# Tuning a minibinder for a clostridial IS605 OrfB family transposase

Target, an IS605 OrfB family transposase from Clostridia (possibly a single domain): MQTVTLRVKLLKPNKGKLEKMSRMLESYRQACAWFLEQAEILNTTSRTRLNRETYQRARDLFDLNRGTLQCAMLKVLSAKRSSLSQSAGAKRPAHLSLRKQFR

Starting minibinder, 77 residues: QFFVRVKSADFDFKTYELTVTVDSSDALSALIERQGKDVIDDLKRVVGARYQRALDQGSADFLKLAAPGYQFNYYNQ

Co-folded model of the target and the binder:
């Protein structure tokens, strides 16, 4: 199994679709930052635990559906797990690297 | 046909550049070694079309396609 990186230029959608997408993605970005904060407070990388402790509050705070909120949790936990693995090599504090990634 | 799994995706809303990292099966990796740029360009086209459609629709599917672990089939005619 190998990894492959693909770089693709997308075309800008029409203005109505762009505004709808921009609003949803801004809310998603805010949700990711919030989930990272919650995962740090709980000191967990467990999806089951993060979801149990945060899901309902996330639904109250963000106009995002269940699937989109779960994507945000997965993205945050994947990044947190990866950052913790790299910090075992002692180059940077994991928590500083994660905040930069989700700014 | 080949299974492709998204490892990570990043999209720049200023430049509209999509960067997707995928985990390829051993069979797909072997195909890439044999056919090189042709397979890479075809993968870019297929992946780009999936993300472009979701972007044009203003769809939350754009986020699902970018989620770690999302899988799709690559069909190399």
């Amino acid at each position: 199994m190998q990894t492959v990186t693909l770089r693709v230029k997308l075309l800008k959608p029409n203005k109505g679709k762009l505004e709808k997408m921009s609003r949803m993605l801004e809310s998603y970005r805010q949700a990711c930052a919030w989930f990272l904060e919650q995962a740090e407070i709980l000191n967990t990388t467990s999806r089951t635990r993060l979801n149990r402790e945060t899901y309902q509050r996330a639904r109250d705070l963000f106009d995002l559906n269940r699937g989109t909120l779960q994507c945000a949790m997965l993205k945050v936990l994947s990044a947190k797990r990866s950052s913790l693995s790299q910090s075992a090599g002692a180059k940077r504090p994991a928590h500083l690297s994660l905040r930069k990634q989700f700014r | 046909q080949f299974f492709v799994r998204v490892k990570s995706a990043d999209f720049d809303f200023k430049t509209y550049e999509l960067t997707v990292t995928v985990d390829s099966s051993d069979a797909l990796s072997a195909l890439i070694e044999r056919q090189g740029k042709d397979v890479i360009d075809d993968l870019k086209r297929v992946v780009g079309a999936r993300y472009q459609r979701a972007l044009d629709q203003g769809s939350a599917d754009f986020l699902k396609l970018a989620a770690p672990g999302y899988q799709f089939n690559y069909y190399n005619q």

Every structure and binding outcome here is a computed prediction, and none has been measured.

## Trial 1: A54V, A60V, F62Q, K64E

All told, this variant is predicted to bind far more weakly than the starting design, which remains the incumbent, or best design so far. It cannot be placed reliably on the target. In the incumbent, binder Phe62 rests against target Met21 and binder Lys64 against target Cys71, while both alanines only graze the surface. Trading an aromatic ring for polar glutamine may cost hydrophobic contact, but any of the mutations could be responsible.

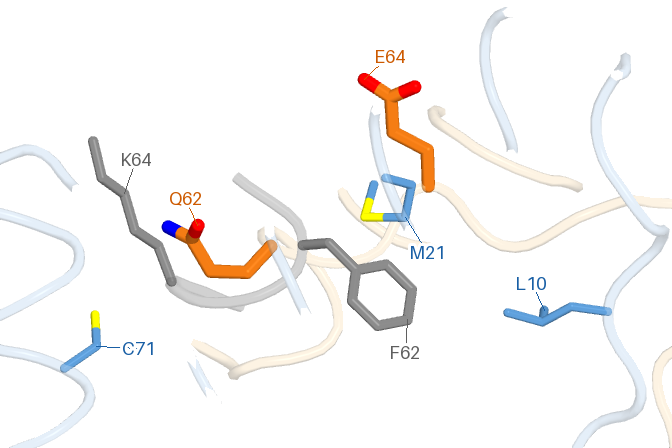
K64E and F62Q overlaid on the incumbent's pose near target Leu10, Met21 and Cys71, with old side chains gray, new ones orange and target residues blue. The close-ups each come from a single predicted structure, whose polar contacts are dashed; the description keeps to bonds found in a majority of the models.

## Trial 2: T19S, A54I

In this variant, the modelled interaction is weakened, so the incumbent stays. Binder Thr19, on strand 2, lies against target Arg7, whereas serine, a methyl group smaller, only brushes Thr5, Leu6 and Arg7. On binder helix 2, Ala54 grazes target Met21, and the larger isoleucine finds no lasting contact. The pair appears to give up packing for nothing in return.

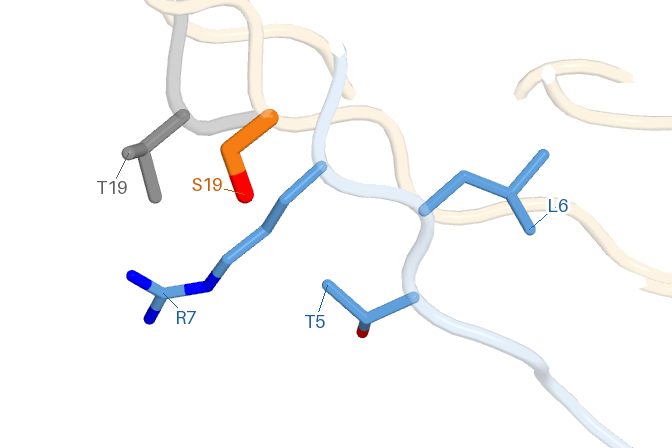
T19S beside target Thr5, Leu6 and Arg7.

## Trial 3: F13L, V20I, D26N, Y51S

Benchmarked against the incumbent, this variant ranks far lower for predicted binding and is dropped. No dependable complex emerges. In the incumbent, binder Phe13 meets target Leu25, binder Val20 pairs its backbone with target Leu6, and binder Asp26 hydrogen-bonds to the backbone of target Met1. Binder Tyr51 hardly reaches the target, though shrinking it could disturb the binder's own fold.

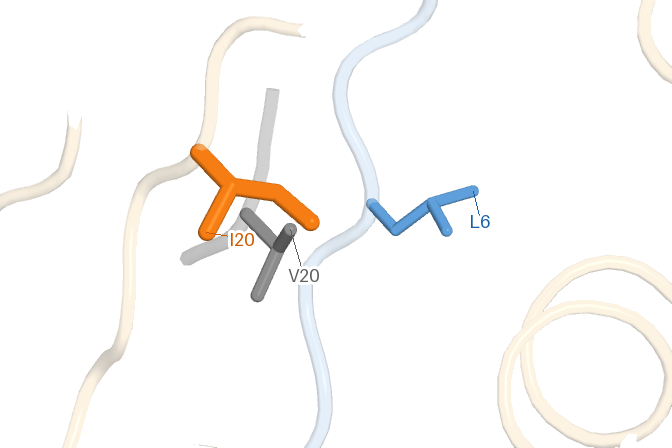
V20I overlaid on the incumbent's pose beside target Leu6.

## Trial 4: Y16F, L63F

This pair greatly improves predicted affinity, and the variant becomes the incumbent. Binder Phe16 keeps the backbone bond to target Leu10 and the contacts with Lys12 and Pro13, adding Lys9 and Leu18. On binder helix 3, Leu63 touched target Met24, Leu25 and Tyr28; phenylalanine also reaches Met21, Thr68 and Phe102. The broad ring plausibly fills this largely hydrophobic patch better, although neither mutation is tested alone. Binder Phe11 and Asp12 also gain contacts with the target's tail, at Phe102 and Arg103.

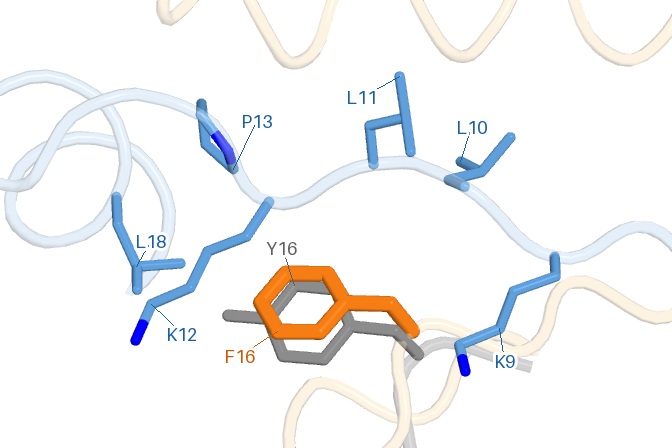
Y16F among target Lys9, Leu10, Leu11, Lys12, Pro13 and Leu18.

## Trial 5: V47A, Q52H

Overall, this variant is expected to bind far more weakly, and it is set aside. Its placement is uncertain, so only the old contacts offer clues. On binder helix 2, Val47 covers target Leu6, while Gln52 lies along target Leu10 and Leu11 and hydrogen-bonds to the latter's backbone. Alanine may be too short for the first job, and histidine's rigid ring poorly shaped for the second.

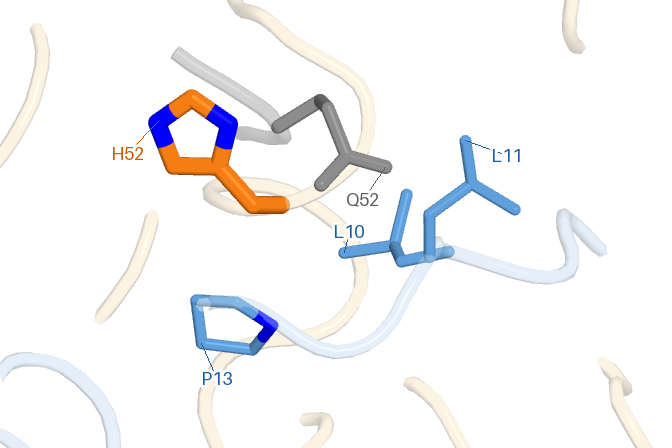
Q52H overlaid on the incumbent's pose near target Leu10, Leu11 and Pro13.

## Trial 6: D12W, K64F

With these mutations, the computed interaction is much weakened, and the incumbent holds. The prediction settles on no trustworthy arrangement. Binder Asp12 forms a salt bridge with target Arg103, which uncharged tryptophan cannot reproduce, and binder Lys64 lies against target Cys71. Either bulky ring might be hard to accommodate.

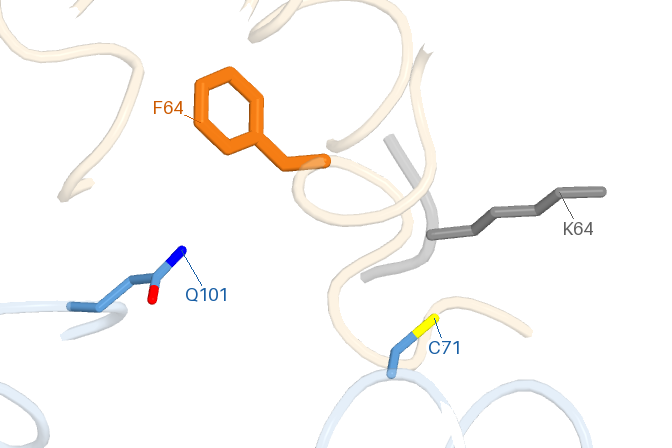
K64F overlaid on the incumbent's pose near target Cys71 and Gln101.

## Trial 7: F11H, D56N

Against the incumbent, this variant ranks far lower for predicted binding and is discarded. It has no reliable binding geometry. Binder Phe11, on strand 1, contacts target Leu10 and Phe102 and pairs its backbone with Arg103. Polar histidine is probably a poorer partner for those hydrophobic side chains. Binder Asp56 only skims target Leu11, Pro13 and Lys17, but a cost from removing its charge cannot be excluded.

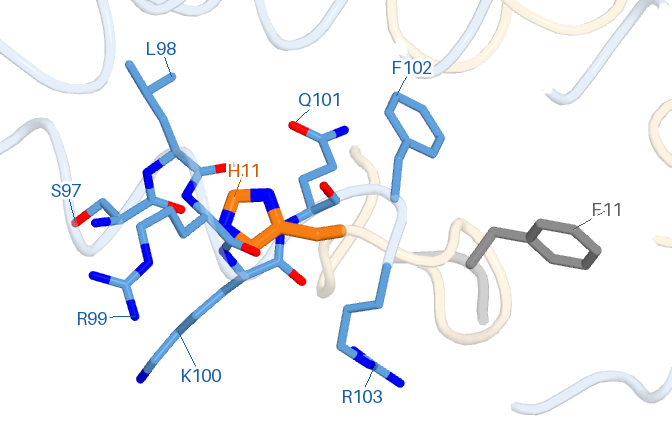
F11H overlaid on the incumbent's pose beside target residues Ser97 through Arg103.

## Trial 8: F11Y, D56S

This pair weakens predicted affinity and is not carried forward. Binder Tyr11 keeps target Leu10 but loses Phe102 and the backbone bond to Arg103, and binder Asp12 and Phe13 also let go of Arg103. Binder Ser56 gains a backbone hydrogen bond with target Lys17, apparently too little to compensate. As in trial 7, added polarity at position 11 may be unwelcome, though position 56 changes both times.

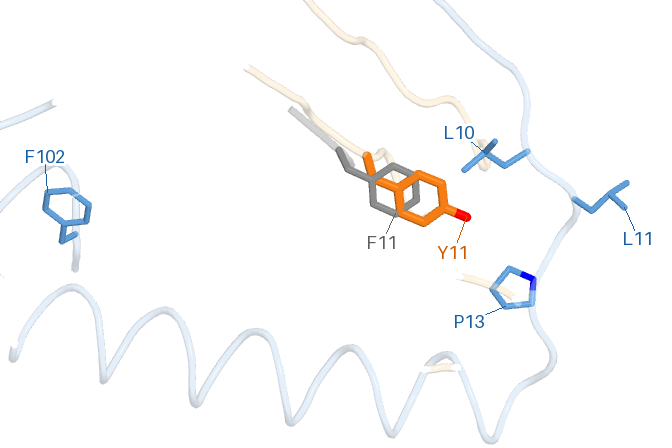
F11Y near target Leu10, Leu11, Pro13 and Phe102.

## Trial 9: F13M, Q52L

All told, the variant is modelled as binding far more weakly, leaving the incumbent in place. The binder shifts on the target. Its Phe13 touched target Leu18 and Leu25 and paired with the backbone of Arg103; methionine instead meets Met21, Ser22 and Leu25. Binder Leu52 retains target Leu10 but loses Leu11, having no amide to bond with that backbone. Both mutations may remove contacts that hold the binder in position.

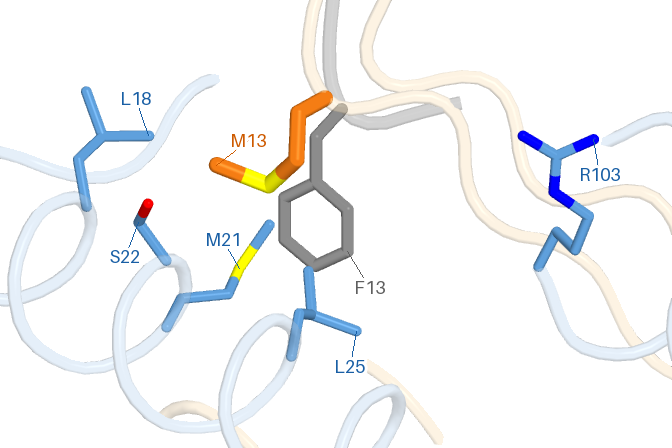
F13M near target Leu18, Met21, Ser22, Leu25 and Arg103.

## Trial 10: I40V, L43K, K44A, F63Y

Here the predicted interaction is greatly weakened, and the variant is rejected. On binder helix 2, Val40 gains contact with target Val4, but Lys43 nearly loses target Leu6 and Ala44 no longer reaches target Val8. Binder Tyr63 hydrogen-bonds to the backbone of target Met21 while giving up Thr68 and Phe102. Thinner packing at both sites, with a charge introduced near hydrophobic Leu6, probably outweighs the new bond.

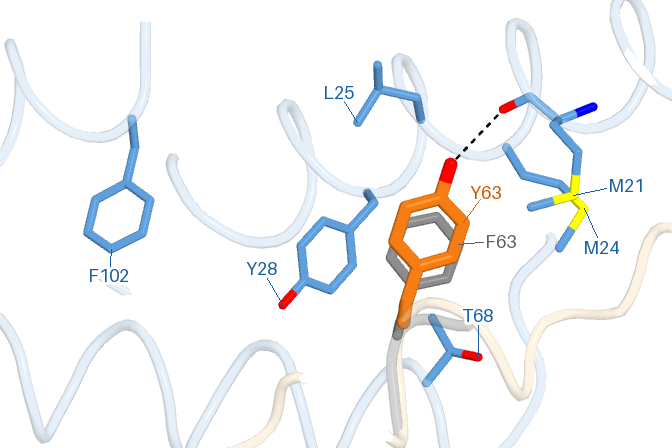
F63Y among target Met21, Met24, Leu25, Tyr28, Thr68 and Phe102.

## Trial 11: D10N, F13H, D26N, F62S

Compared with the incumbent, this variant ranks far lower for computed binding and goes no further. Its docked position is doubtful. The mutations remove the charge behind binder Asp10's salt bridge to target Arg103 and alter Asp26, which bonds to target Met1. They also put polar groups where binder Phe13 meets target Leu18 and Leu25, and where binder Phe62 meets target Met21 and Phe102. Any of these could contribute.

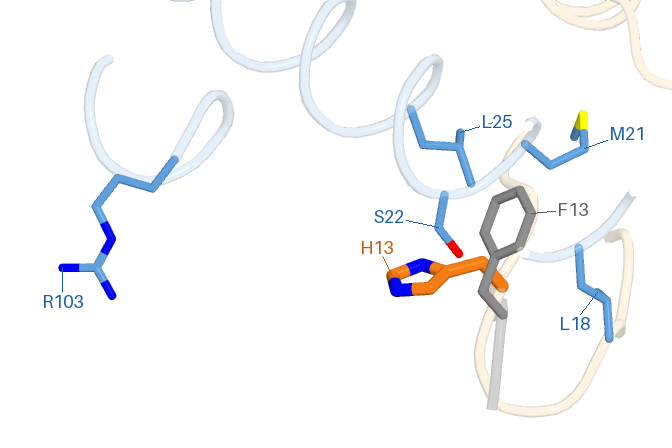
F13H near target Leu18, Met21, Ser22, Leu25 and Arg103.

## Trial 12: F16Y, A60S

These mutations improve predicted affinity, giving a new incumbent. Binder Ala60 only grazed target Met24, Asn65 and Thr68, whereas serine's hydroxyl can hydrogen-bond to Asn65. Binder Tyr16 keeps the backbone bond to target Leu10 and contacts with Lys9, Lys12 and Leu18, losing Pro13. The new bond may explain the gain. Because position 16 is back to its starting residue, L63F also looks the likelier driver of trial 4.

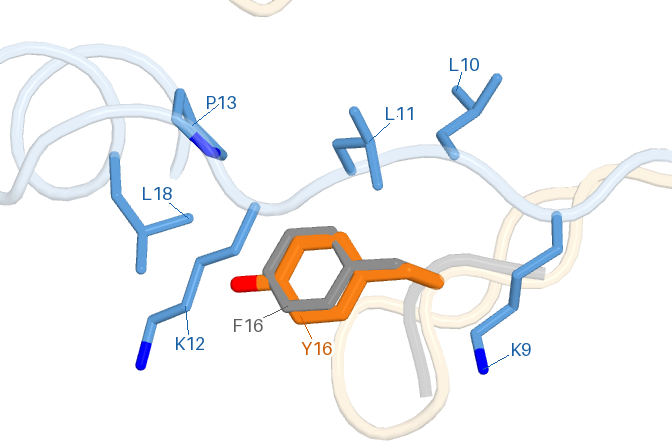
F16Y among target Lys9, Leu10, Leu11, Lys12, Pro13 and Leu18.

## Trial 13: S24V, K44E

On balance, this variant is predicted to bind about as well as the incumbent, which is retained. Binder Val24 preserves backbone pairing with target Gln2, trading serine's additional hydrogen bond for packing against Gln2 and Val4. Binder Glu44 still covers target Leu6 and Val8, and adds contact with Arg7, including a bond to its backbone. Elsewhere, binder Thr19 loses target Arg7 and binder Asp26 loses target Met1. Gains and losses seem to cancel, and position 44 may need length more than a particular charge.

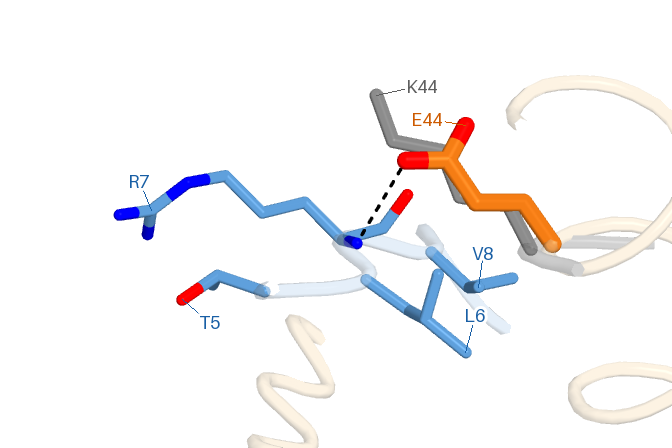
K44E beside target Thr5, Leu6, Arg7 and Val8.

## Trial 14: D10E, Y51F, L55F, S60A

In this variant, the modelled interaction is strengthened, and it takes over as incumbent. Binder Asp10 engaged target Gln101, Phe102 and Arg103; the longer glutamate forms a salt bridge with target Lys75 instead. On binder helix 2, Phe55 adds target Met21 to leucine's contacts with Leu10 and Pro13, while Phe51, like tyrosine, only brushes Leu10. Binder Ala60 gives up the bond to target Asn65, so that bond is dispensable here.

Binder Phe11 leaves the target's tail and gains Leu25, and binder Phe62 gains target Leu10 and Leu25. A better-filled hydrophobic cluster is a plausible explanation, though no single mutation can be credited.

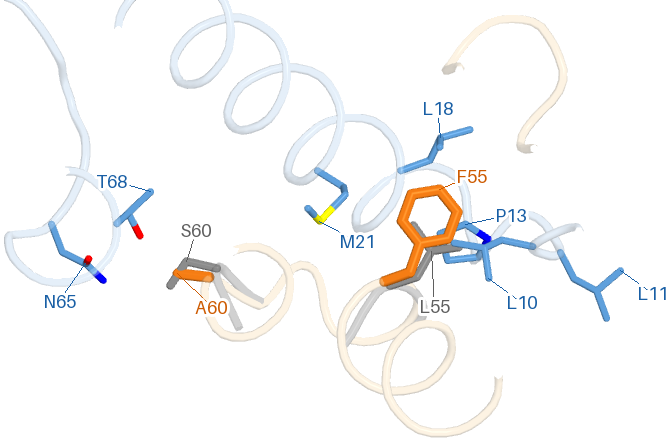
L55F and S60A with target Leu10, Leu11, Pro13, Leu18, Met21, Asn65 and Thr68.

## Trial 15: G48F, F63L

Benchmarked against the incumbent, this variant ranks far lower for predicted binding and is dropped. Binder Leu63 keeps target Met24 and Tyr28 but loses Met21, Leu25 and Thr68, consistent with this patch favoring phenylalanine. Binder Phe48 reaches target Lys9, Leu10 and Leu11, where glycine hardly made contact. Yet binder Ile40 and Val47 lose target Val4 and Leu6, suggesting that the ring props helix 2 away from the target's strand.

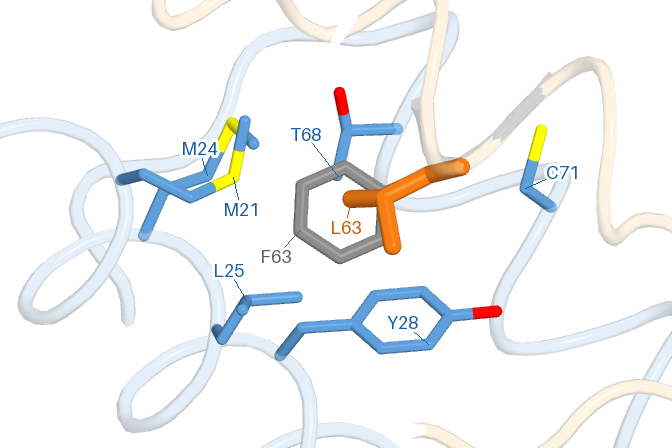
F63L among target Met21, Met24, Leu25, Tyr28, Thr68 and Cys71.

## Trial 16: G48I, S59V

This pair sharply weakens expected affinity, so the incumbent stands. Both new side chains add contacts: binder Ile48 with target Val8, and binder Val59, in a loop, with target Met21, Met24 and Leu25. However, binder Ile40, Leu43 and Lys44 lose their respective contacts with target Val4, Leu6 and Val8. As in trial 15, bulk at position 48 may keep helix 2 from lying close.

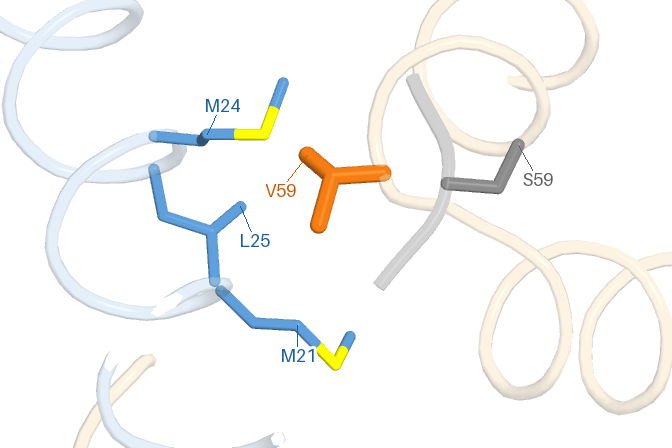
S59V beside target Met21, Met24 and Leu25.

## Trial 17: F13A, Y16F, S59H, F62M

Taken together, these mutations give far weaker predicted binding and are not kept. Binder Ala13 loses phenylalanine's contact with target Leu25, and binder Met62 holds target Met21 and Leu25 but loses Leu10. Binder His59 only skims target Met24. Binder Phe16 retains its backbone bond to target Leu10 and has appeared in an incumbent before, so the rings lost at 13 and 62 are likelier causes.

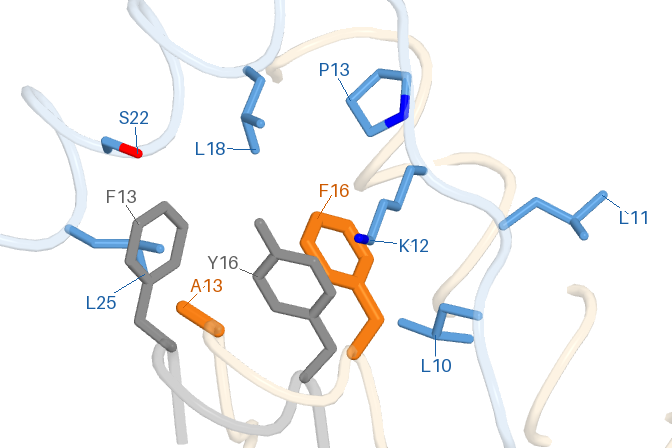
Y16F and F13A with target Leu10, Leu11, Lys12, Pro13, Leu18, Ser22 and Leu25.

## Trial 18: F55L, K64R

In this variant, the computed interaction is much weakened, and the incumbent stays. Local contacts do not explain the drop: binder Leu55 touches target Leu10, Pro13 and Met21 just as phenylalanine does, and binder Arg64, like lysine, only grazes target Cys71. Farther away, binder Ser29 loses target Met1 and Gln2, and binder Ile40 loses target Val4. Leucine may fill its site less fully, but K64R could also matter.

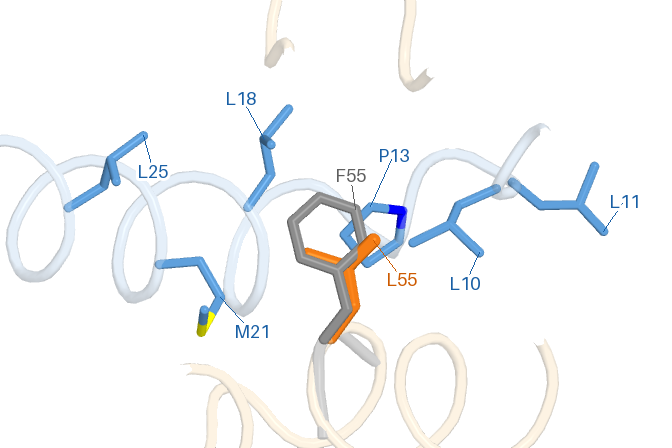
F55L among target Leu10, Leu11, Pro13, Leu18, Met21 and Leu25.

## What this target wants from a binder

The best design overall comes from trial 14 and differs from the start by D10E, Y51F, L55F and L63F. It is predicted to bind far better than the start, with a confidently modelled interface.

Final sequence: QFFVRVKSAEFDFKTYELTVTVDSSDALSALIERQGKDVIDDLKRVVGARFQRAFDQGSADFFKLAAPGYQFNYYNQ

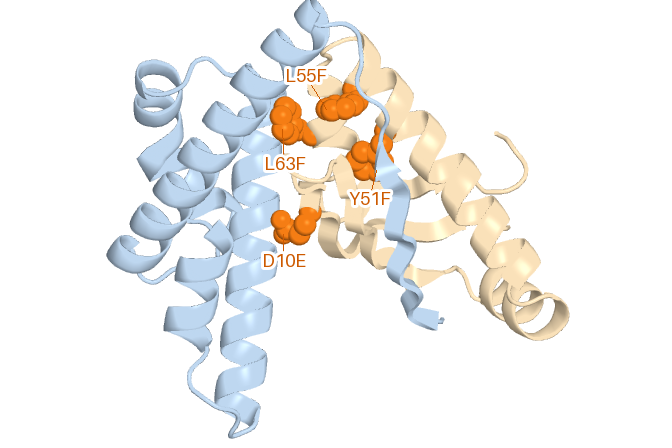
The final complex, with the target pale blue, the binder pale orange and side chains that differ from the start shown as orange spheres.

The predictions favor an extended strand pairing, in which binder residues 16, 18, 20, 22 and 24 form backbone hydrogen bonds with target Leu10, Val8, Leu6, Val4 and Gln2. Binder helix 2 covers that target strand with hydrophobic Ile40, Leu43 and Val47 and a long side chain at 44. Gly48 appears to leave room for a close fit, and Gln52 offers an amide to the backbone of target Leu11.

They also favor phenylalanine at binder positions 11, 13, 55, 62 and 63, around the hydrophobic surface of target Leu10, Pro13, Met21, Met24, Leu25 and Tyr28. At the edges, binder position 16 accepts tyrosine or phenylalanine, Glu10 pairs with target Lys75, and Ala67 and Pro68 rest on the target helix spanning Cys71 to Ser78.

Predicted binding falls in variants that shrink those phenylalanines or make them more polar, add bulk at 48, or replace Gln52 or Lys64. Such changes are best avoided, although each is seen only alongside other mutations.